Client: Which surface does my nanobody cover on this PilZ domain-containing protein from Burkholderiaceae?

The target sequence is: MQPDIIARVTMFASDAGGKSLAIPPVRYGCPLFINGQGFDCRLLLDQVGHGLDLGATAEVPIKFLYFDLVKGLLAPGVRFTLWEMRHFADGEILQVCRFL

The starting binder is: QVQLVESGGGLVQTGDSLRLSCAASGRTSSIKTMGWFRQAPGKERELVAAIIWSIGAAYYADFAKGRFTISRDNAKNMLYLRMSSLKPEDTAVYYCAAKKYYILGPPYELYGYWGQGTQVTVSS

A model of the two together, with the target as the first chain:
């Protein structure tokens, strides 16, 4: 699966209100919020070869479920948040992998 | 400031079909995703189906796949749920809901507007 962006993702530590467990090295679906708007995405952690530990920072390939809905908000340096039941990670776009 | 009104519920028999409607009014330009939820007596409210308003992309709960179809009419600001092959376990109050995000799946806490619900009862 080709990613739409590569982003620096920082997981909250457990005591900072993050998730209870590390994310396994799978395609992990979650909401992503940019500039007050929200979109479905997948963290392509199967391509990284390891999961995301609590409190860790990693470069993560991300695929949006519907790229055309979000593409106008994507650029290097744009910040976003990741949510499931709560805000569990922050992110910064490093690279946009597709034509906008 | 968005109002949602469901209609089309009623009493039907096992195997019947039924179409629910939801009229949206007010500041509908803020709506990005709409969905149908249901709540049976003694159960938690659960997502049935959702649709991204602009592109018509849809998501279905496992129990709804192959039996239910969500659709919308942008010009009329109407959301629909066509239910077929109804079973007694489909008995519930069905709610129309809307949110300002392009997110088809959970969590349902992101839905900011809710209708009052319409009862569907499926007799055996």
């Amino acid at each position: 699966m080709q990613p739409d962006i590569i982003a620096r993702v920082t997981m909250f530590a457990s005591d900072a209100g993050g998730k209870s467990l590390a994310i396994p090295p799978v395609r992990y679906g979650c909401p992503l919020f940019i500039n007050g708007q929200g979109f479905d995405c997948r963290l392509l952690l199967d391509q990284v070869g390891h999961g995301l530990d609590l409190g860790a920072t990693a470069e993560v390939p991300i695929k949006f479920l519907y790229f055309d809905l979000v593409k106008g908000l994507l650029a290097p340096g744009v910040r976003f948040t990741l949510w499931e039941m709560r805000h569990f990670a922050d992110g910064e776009i490093l690279q946009v992998c597709r034509f906008l | 400031q968005v109002q949602l009104v469901e209609s089309g519920g009623g009493l039907v028999q096992t195997g019947d079909s039924l179409r629910l409607s939801c009229a949206a009014s007010g500041r509908t330009s803020s709506i990005k995703t709409m969905g149908w939820f249901r709540q049976a007596p003694g159960k938690e409210r659960e997502l049935v189906a959702a649709i991204i308003w602009s592109i018509g992309a849809a998501y279905y709960a496992d129990f709804a796949k192959g039996r239910f179809t969500i659709s919308r009419d942008n010009a009329k600001n109407m959301l629909y749920l066509r239910m077929s092959s109804l079973k007694p376990e489909d008995t519930a109050v069905y709610y129309c809901a809307a949110k300002k995000y392009y997110i088809l799946g959970p969590p349902y806490e992101l839905y900011g507007y809710w209708g009052q619900g319409t009862q569907v009862t499926v007799s055996s």

Consultant: It covers a strand surface including target P31, F33 and Q37 through D40, along with Y66 in a loop and L69 in a helix. The binder's CDR3 lies along the strands, while CDR2 meets Y66 and L69. Numbering is sequential along each chain, not an antibody scheme. Every structure and binding effect here is computed, not measured.

Client: Each round is compared with the parent sequence, the best design so far. What about Y to F at position 102, in the binder's CDR3?

Consultant: Y102 rests against target Q37, F39 and L69, and makes a backbone-to-backbone hydrogen bond with G38. The replacement is predicted to be helpful and is kept. F102 has the same contacts, so they don't explain the gain, though the hydroxyl appears dispensable.

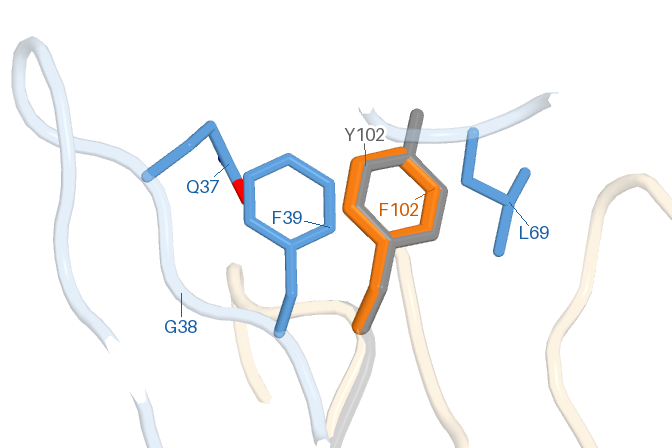
Y to F at binder position 102 beside target Q37, G38, F39 and L69, with the old side chain gray, the new one orange and target residues blue. Each close-up shows one of several predicted models, with close polar atoms joined by dashes; the text goes by what most predictions agree on, which may be fewer bonds.

Client: What about A to T at position 58, F to Y at 102, I to V at 103 and P to W at 107, together?

Consultant: A58, in CDR2, has no lasting target contact, and F102 sits as described. In CDR3, I103 touches target P31, F33 and G38 through D40, while P107 grazes P31 and E84. The combination outperforms in silico and becomes the parent sequence. T58 stays uninvolved, Y102 keeps the same partners, V103 loses F33, and W107 lies against P31, W83 and E84. The broad indole may bury more surface, but no single replacement can be credited.

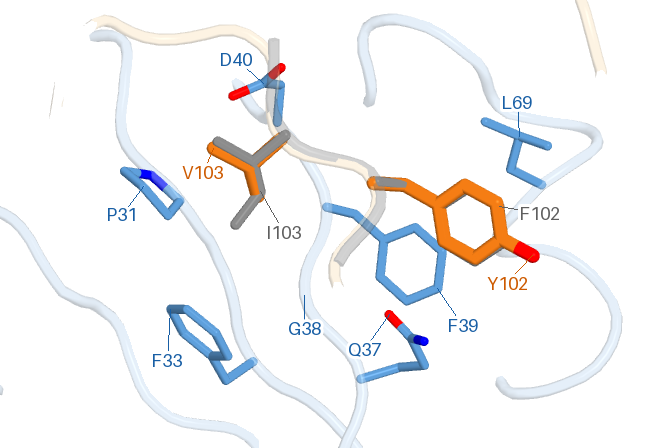
F to Y at position 102 and I to V at 103, with target P31, F33, Q37 through D40, and L69.

Client: And Y to H at position 102?

Consultant: The restored tyrosine touches target Q37, F39 and L69. Histidine comes out behind in the prediction. It retains F39, L69 and the G38 bond but loses Q37, and binder K100 loses its backbone hydrogen bond to Q37 too. A smaller, more polar ring probably supports this corner less well.

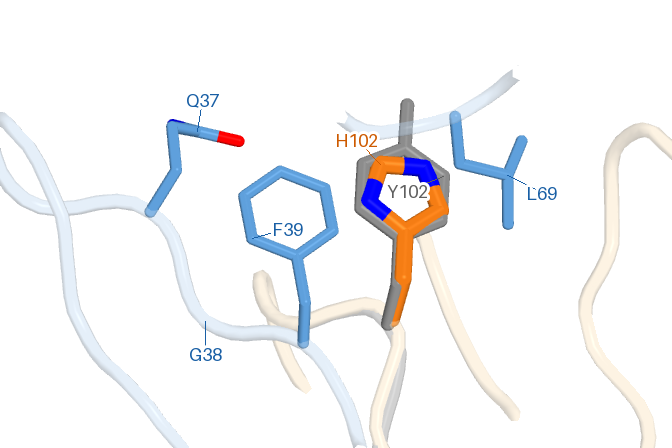
Y to H at position 102, with target Q37, G38, F39 and L69.

Client: How does Y to F at position 101 fare?

Consultant: Y101, in CDR3, sits against target F33, Q37 and G38. The replacement is predicted to be harmless, with no gain, so the tyrosine stays. F101 meets the same residues, suggesting that the ring does the work.

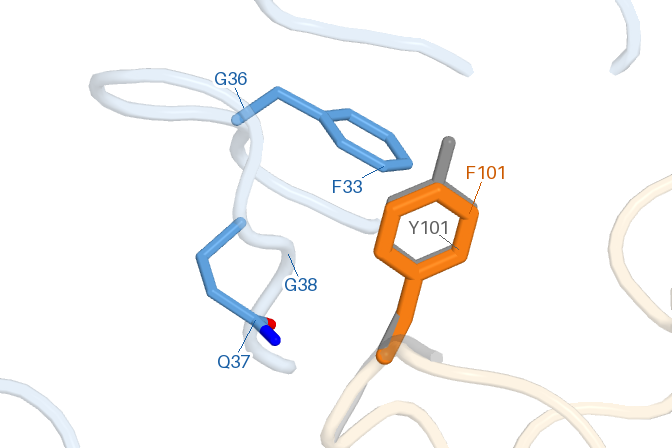
Y to F at position 101, with target F33, G36, Q37 and G38.

Client: Suppose we combine S to I at position 54, Y to P at 102, W to P at 107 and Y to E at 108.

Consultant: S54, in CDR2, brushes target L69. Y102 lies on Q37, F39 and L69, W107 lies on P31, W83 and E84, and Y108 has no stable partner. This variant is far less likely to bind, by the model, and cannot be placed reliably. Proline at 102 removes both a ring and a backbone hydrogen-bond donor, which could matter, but the blame cannot be divided.

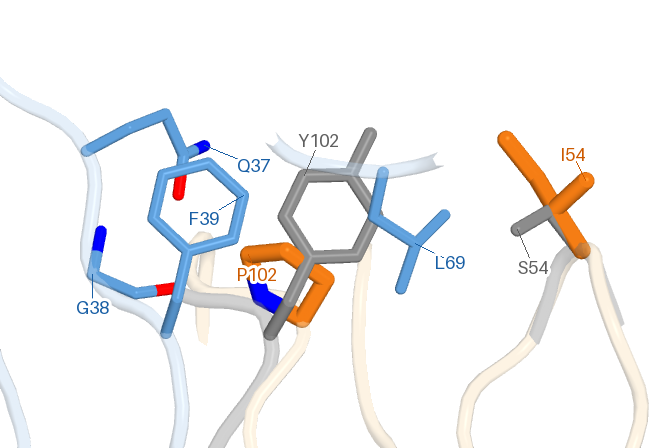
Y to P at position 102 and S to I at 54, overlaid on the earlier pose, with target Q37, G38, F39 and L69.

Client: What about Y to I at position 102 alone?

Consultant: That exchanges the ring touching target Q37, F39 and L69 for a branched chain. It underperforms in silico by a wide margin. I102 keeps F39 and L69 and has backbone bonds with both G38 and D40, but its Q37 contact and the K100 bond to Q37 disappear. Hydrophobicity alone seems insufficient here.

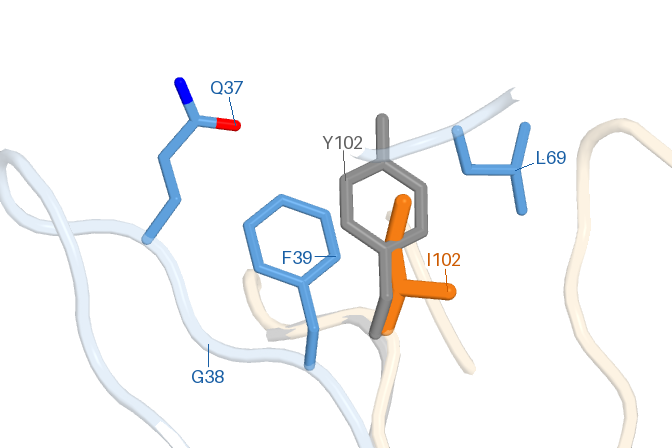
Y to I at position 102, with target Q37, G38, F39 and L69.

Client: Take K to A at position 32, I to S at 52, Y to W at 101 and Y to F at 102.

Consultant: K32, in CDR1, skims target Q37, and I52, in CDR2, leans on Y66 and L69. The tyrosines cover F33, Q37, G38, F39 and L69 between them. The set is predicted to be very harmful, and no trustworthy pose emerges. Since F102 is tolerated earlier, suspicion falls on the others, perhaps lost hydrophobic contact at 52 or crowding at 101.

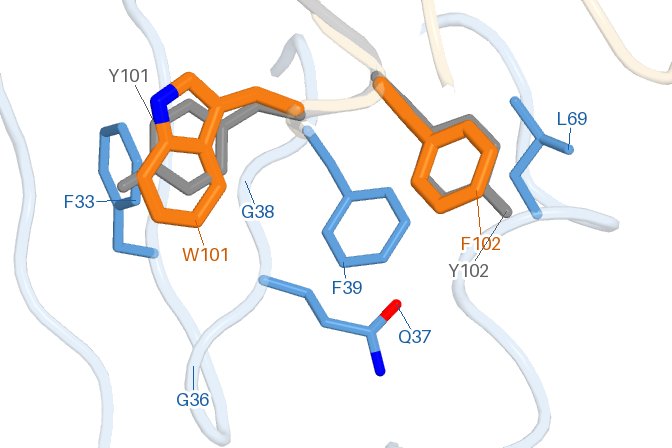
Y to F at position 102 and Y to W at 101, with target F33, G36 through F39, and L69.

Client: And S to E at position 54?

Consultant: S54 has only a glancing contact with target L69. The variant comes out about level in the prediction and is not adopted. E54 is just as peripheral, so its charge can probably stay in solvent.

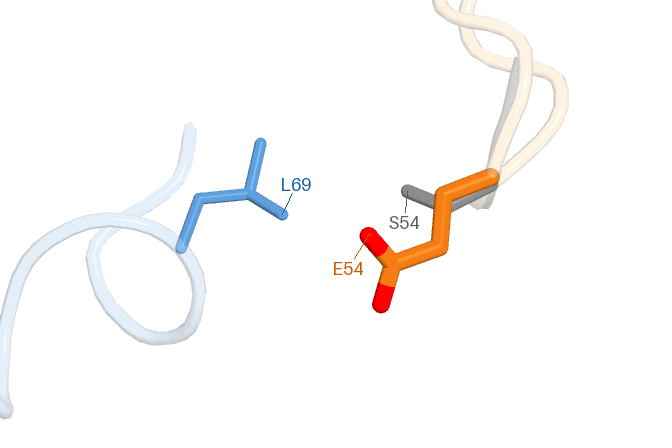
S to E at position 54, with target L69.

Client: What happens with L to D at position 110?

Consultant: In the parent sequence, this CDR3 leucine rests on target F33 and W83. The replacement is predicted to be harmful. D110 makes no lasting contact, and binder W107 loses W83 as well. A short, charged side chain is probably a poor partner for these aromatic rings.

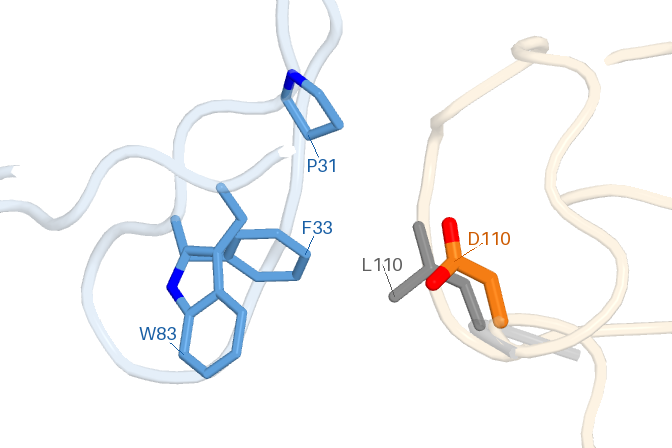
L to D at position 110, with target P31, F33 and W83.

Client: How about Y to T at position 101?

Consultant: The tyrosine there spans target F33, Q37 and G38. Threonine falls far behind in the prediction, with no dependable placement. Given that phenylalanine is tolerated, threonine is probably too small to stand in for the ring.

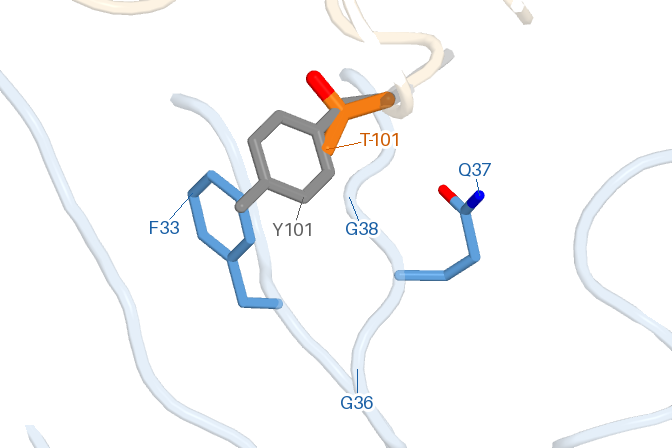
Y to T at position 101, overlaid on the earlier pose, with target F33, G36, Q37 and G38.

Client: And L to Y at position 104?

Consultant: L104, in CDR3, hydrogen-bonds to target D40 through its backbone. With tyrosine, the design is much less likely to bind, by the model, and its pose is uncertain. A backbone bond doesn't explain a side-chain preference, though the larger ring might not fit near target Y66.

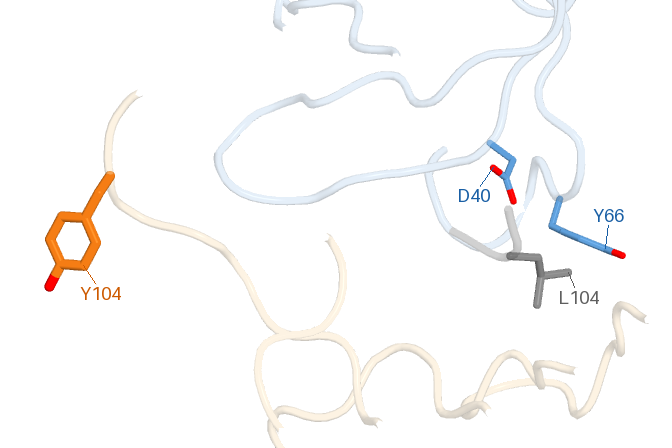
L to Y at position 104, overlaid on the earlier pose, with target D40 and Y66.

Client: What does I to P at position 52 do?

Consultant: I52 nestles against target Y66 and L69. Proline underperforms badly in silico. P52 no longer holds either residue. Elsewhere, binder Y102 gains a backbone bond to Q37, V103 gains one with G38, and L104 meets Y66, yet these evidently fail to compensate. The lost hydrophobic contact, or a distorted CDR2, may be responsible.

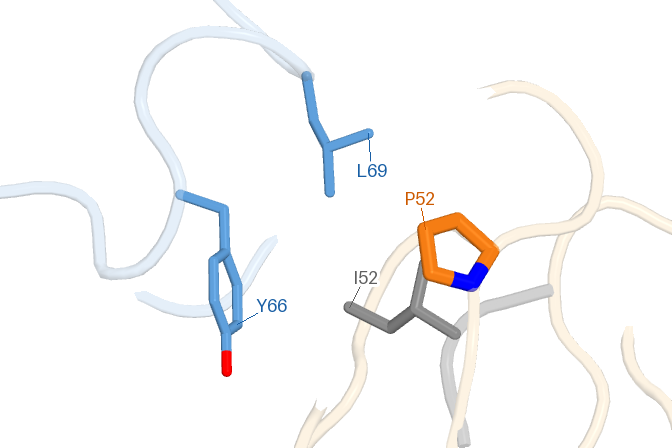
I to P at position 52, with target Y66 and L69.

Client: What about Y to F at position 102 in the current parent sequence?

Consultant: Y102 still touches target Q37, F39 and L69 and bonds with G38. This time the replacement is predicted to be neutral, so tyrosine remains. The contacts are again unchanged, and the earlier advantage may depend on the surrounding sequence.

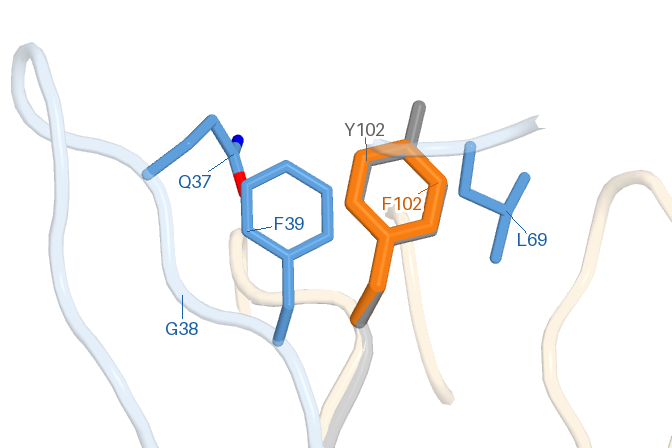
Y to F at position 102, with target Q37, G38, F39 and L69.

Client: Consider S to D at position 54, I to W at 55, A to S at 57 and V to L at 103.

Consultant: In CDR2, S54 grazes target L69, I55 touches Y66 and L69, and A57 touches Y66. V103 lies over P31 and G38 through D40. The group comes out far behind in the prediction, without a credible pose. Glutamate's tolerance at 54 makes aspartate a weaker suspect. Bulk at 55, polarity at 57 or altered shape at 103 could each contribute.

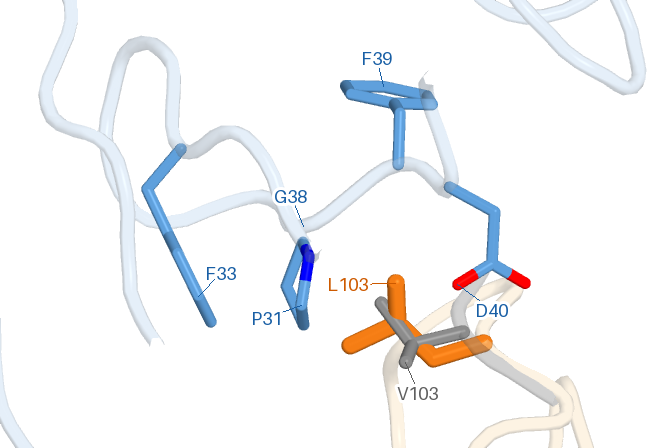
V to L at position 103, with target P31, F33, G38, F39 and D40.

Client: And L to H at position 110?

Consultant: L110 contacts target F33 and W83. Histidine makes the design more likely to bind, by the model, and is carried forward. H110 keeps both partners, adds P31 and hydrogen-bonds to the backbone of E84, while binder W107 trades W83 for M85. Unlike aspartate, histidine offers a flat ring and a hydrogen-bond donor, which probably suits aromatic residues beside an accessible backbone.

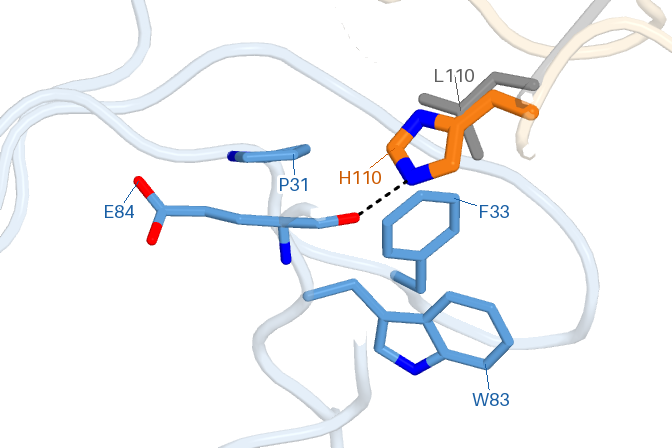
L to H at position 110, with target P31, F33, W83 and E84.

Client: What about Y to R at position 101?

Consultant: Y101 sits on target F33, Q37 and G38. Arginine is predicted to be strongly harmful, leaving no reliable pose. A flexible, charged chain apparently cannot replace an aromatic ring here.

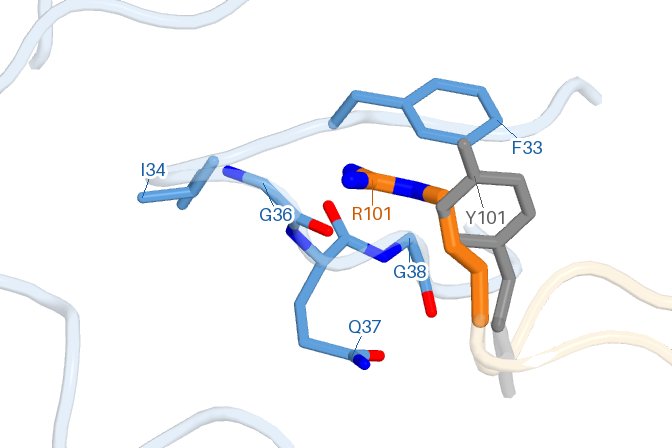
Y to R at position 101, overlaid on the earlier pose, with target F33, I34, G36, Q37 and G38.

Client: And K to N at position 32?

Consultant: K32 makes only faint contact with target Q37. Asparagine outperforms in silico and is kept. N32 touches Q37 just as lightly, so the contacts leave the gain unexplained.

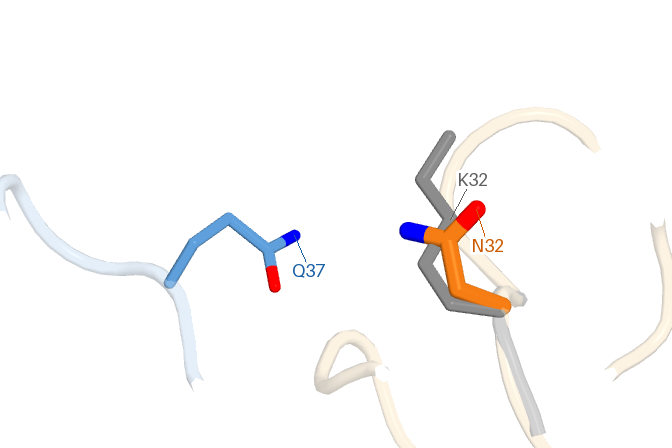
K to N at position 32, with target Q37.

Client: Which design is best overall?

Consultant: That one, which comes out far ahead of the start in the prediction and has a confidently modelled interface. It carries N32, T58, V103, W107 and H110.

Its sequence is: QVQLVESGGGLVQTGDSLRLSCAASGRTSSINTMGWFRQAPGKERELVAAIIWSIGATYYADFAKGRFTISRDNAKNMLYLRMSSLKPEDTAVYYCAAKKYYVLGPWYEHYGYWGQGTQVTVSS

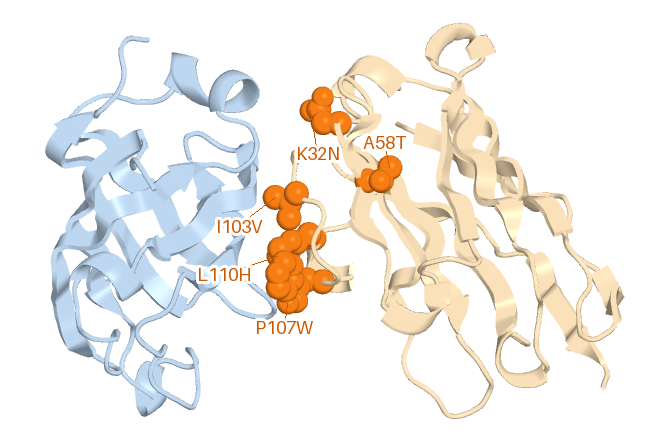
The final complex, with the target pale blue, the binder pale orange and side chains that differ from the start as orange spheres.

Client: So what does this target want from a binder?

Consultant: The predictions favor a CDR3 whose backbone bonds to target Q37, G38 and D40, through binder positions 100, 102 and 104. They favor tyrosine or phenylalanine at 101 and 102, against target F33, F39 and L69, and histidine at 110, reaching F33, W83 and the E84 backbone. V103 and W107 fit around target P31, though neither is tested alone. In CDR2, I52, I55 and A57 supply hydrophobic cover for the Y66 and L69 patch, with the clearest evidence at 52. At the edge, position 54 tolerates glutamate, and 32 prefers asparagine to lysine.

The predictions disfavor threonine or arginine at 101, histidine or isoleucine at 102, tyrosine at 104, aspartate at 110 and proline at 52.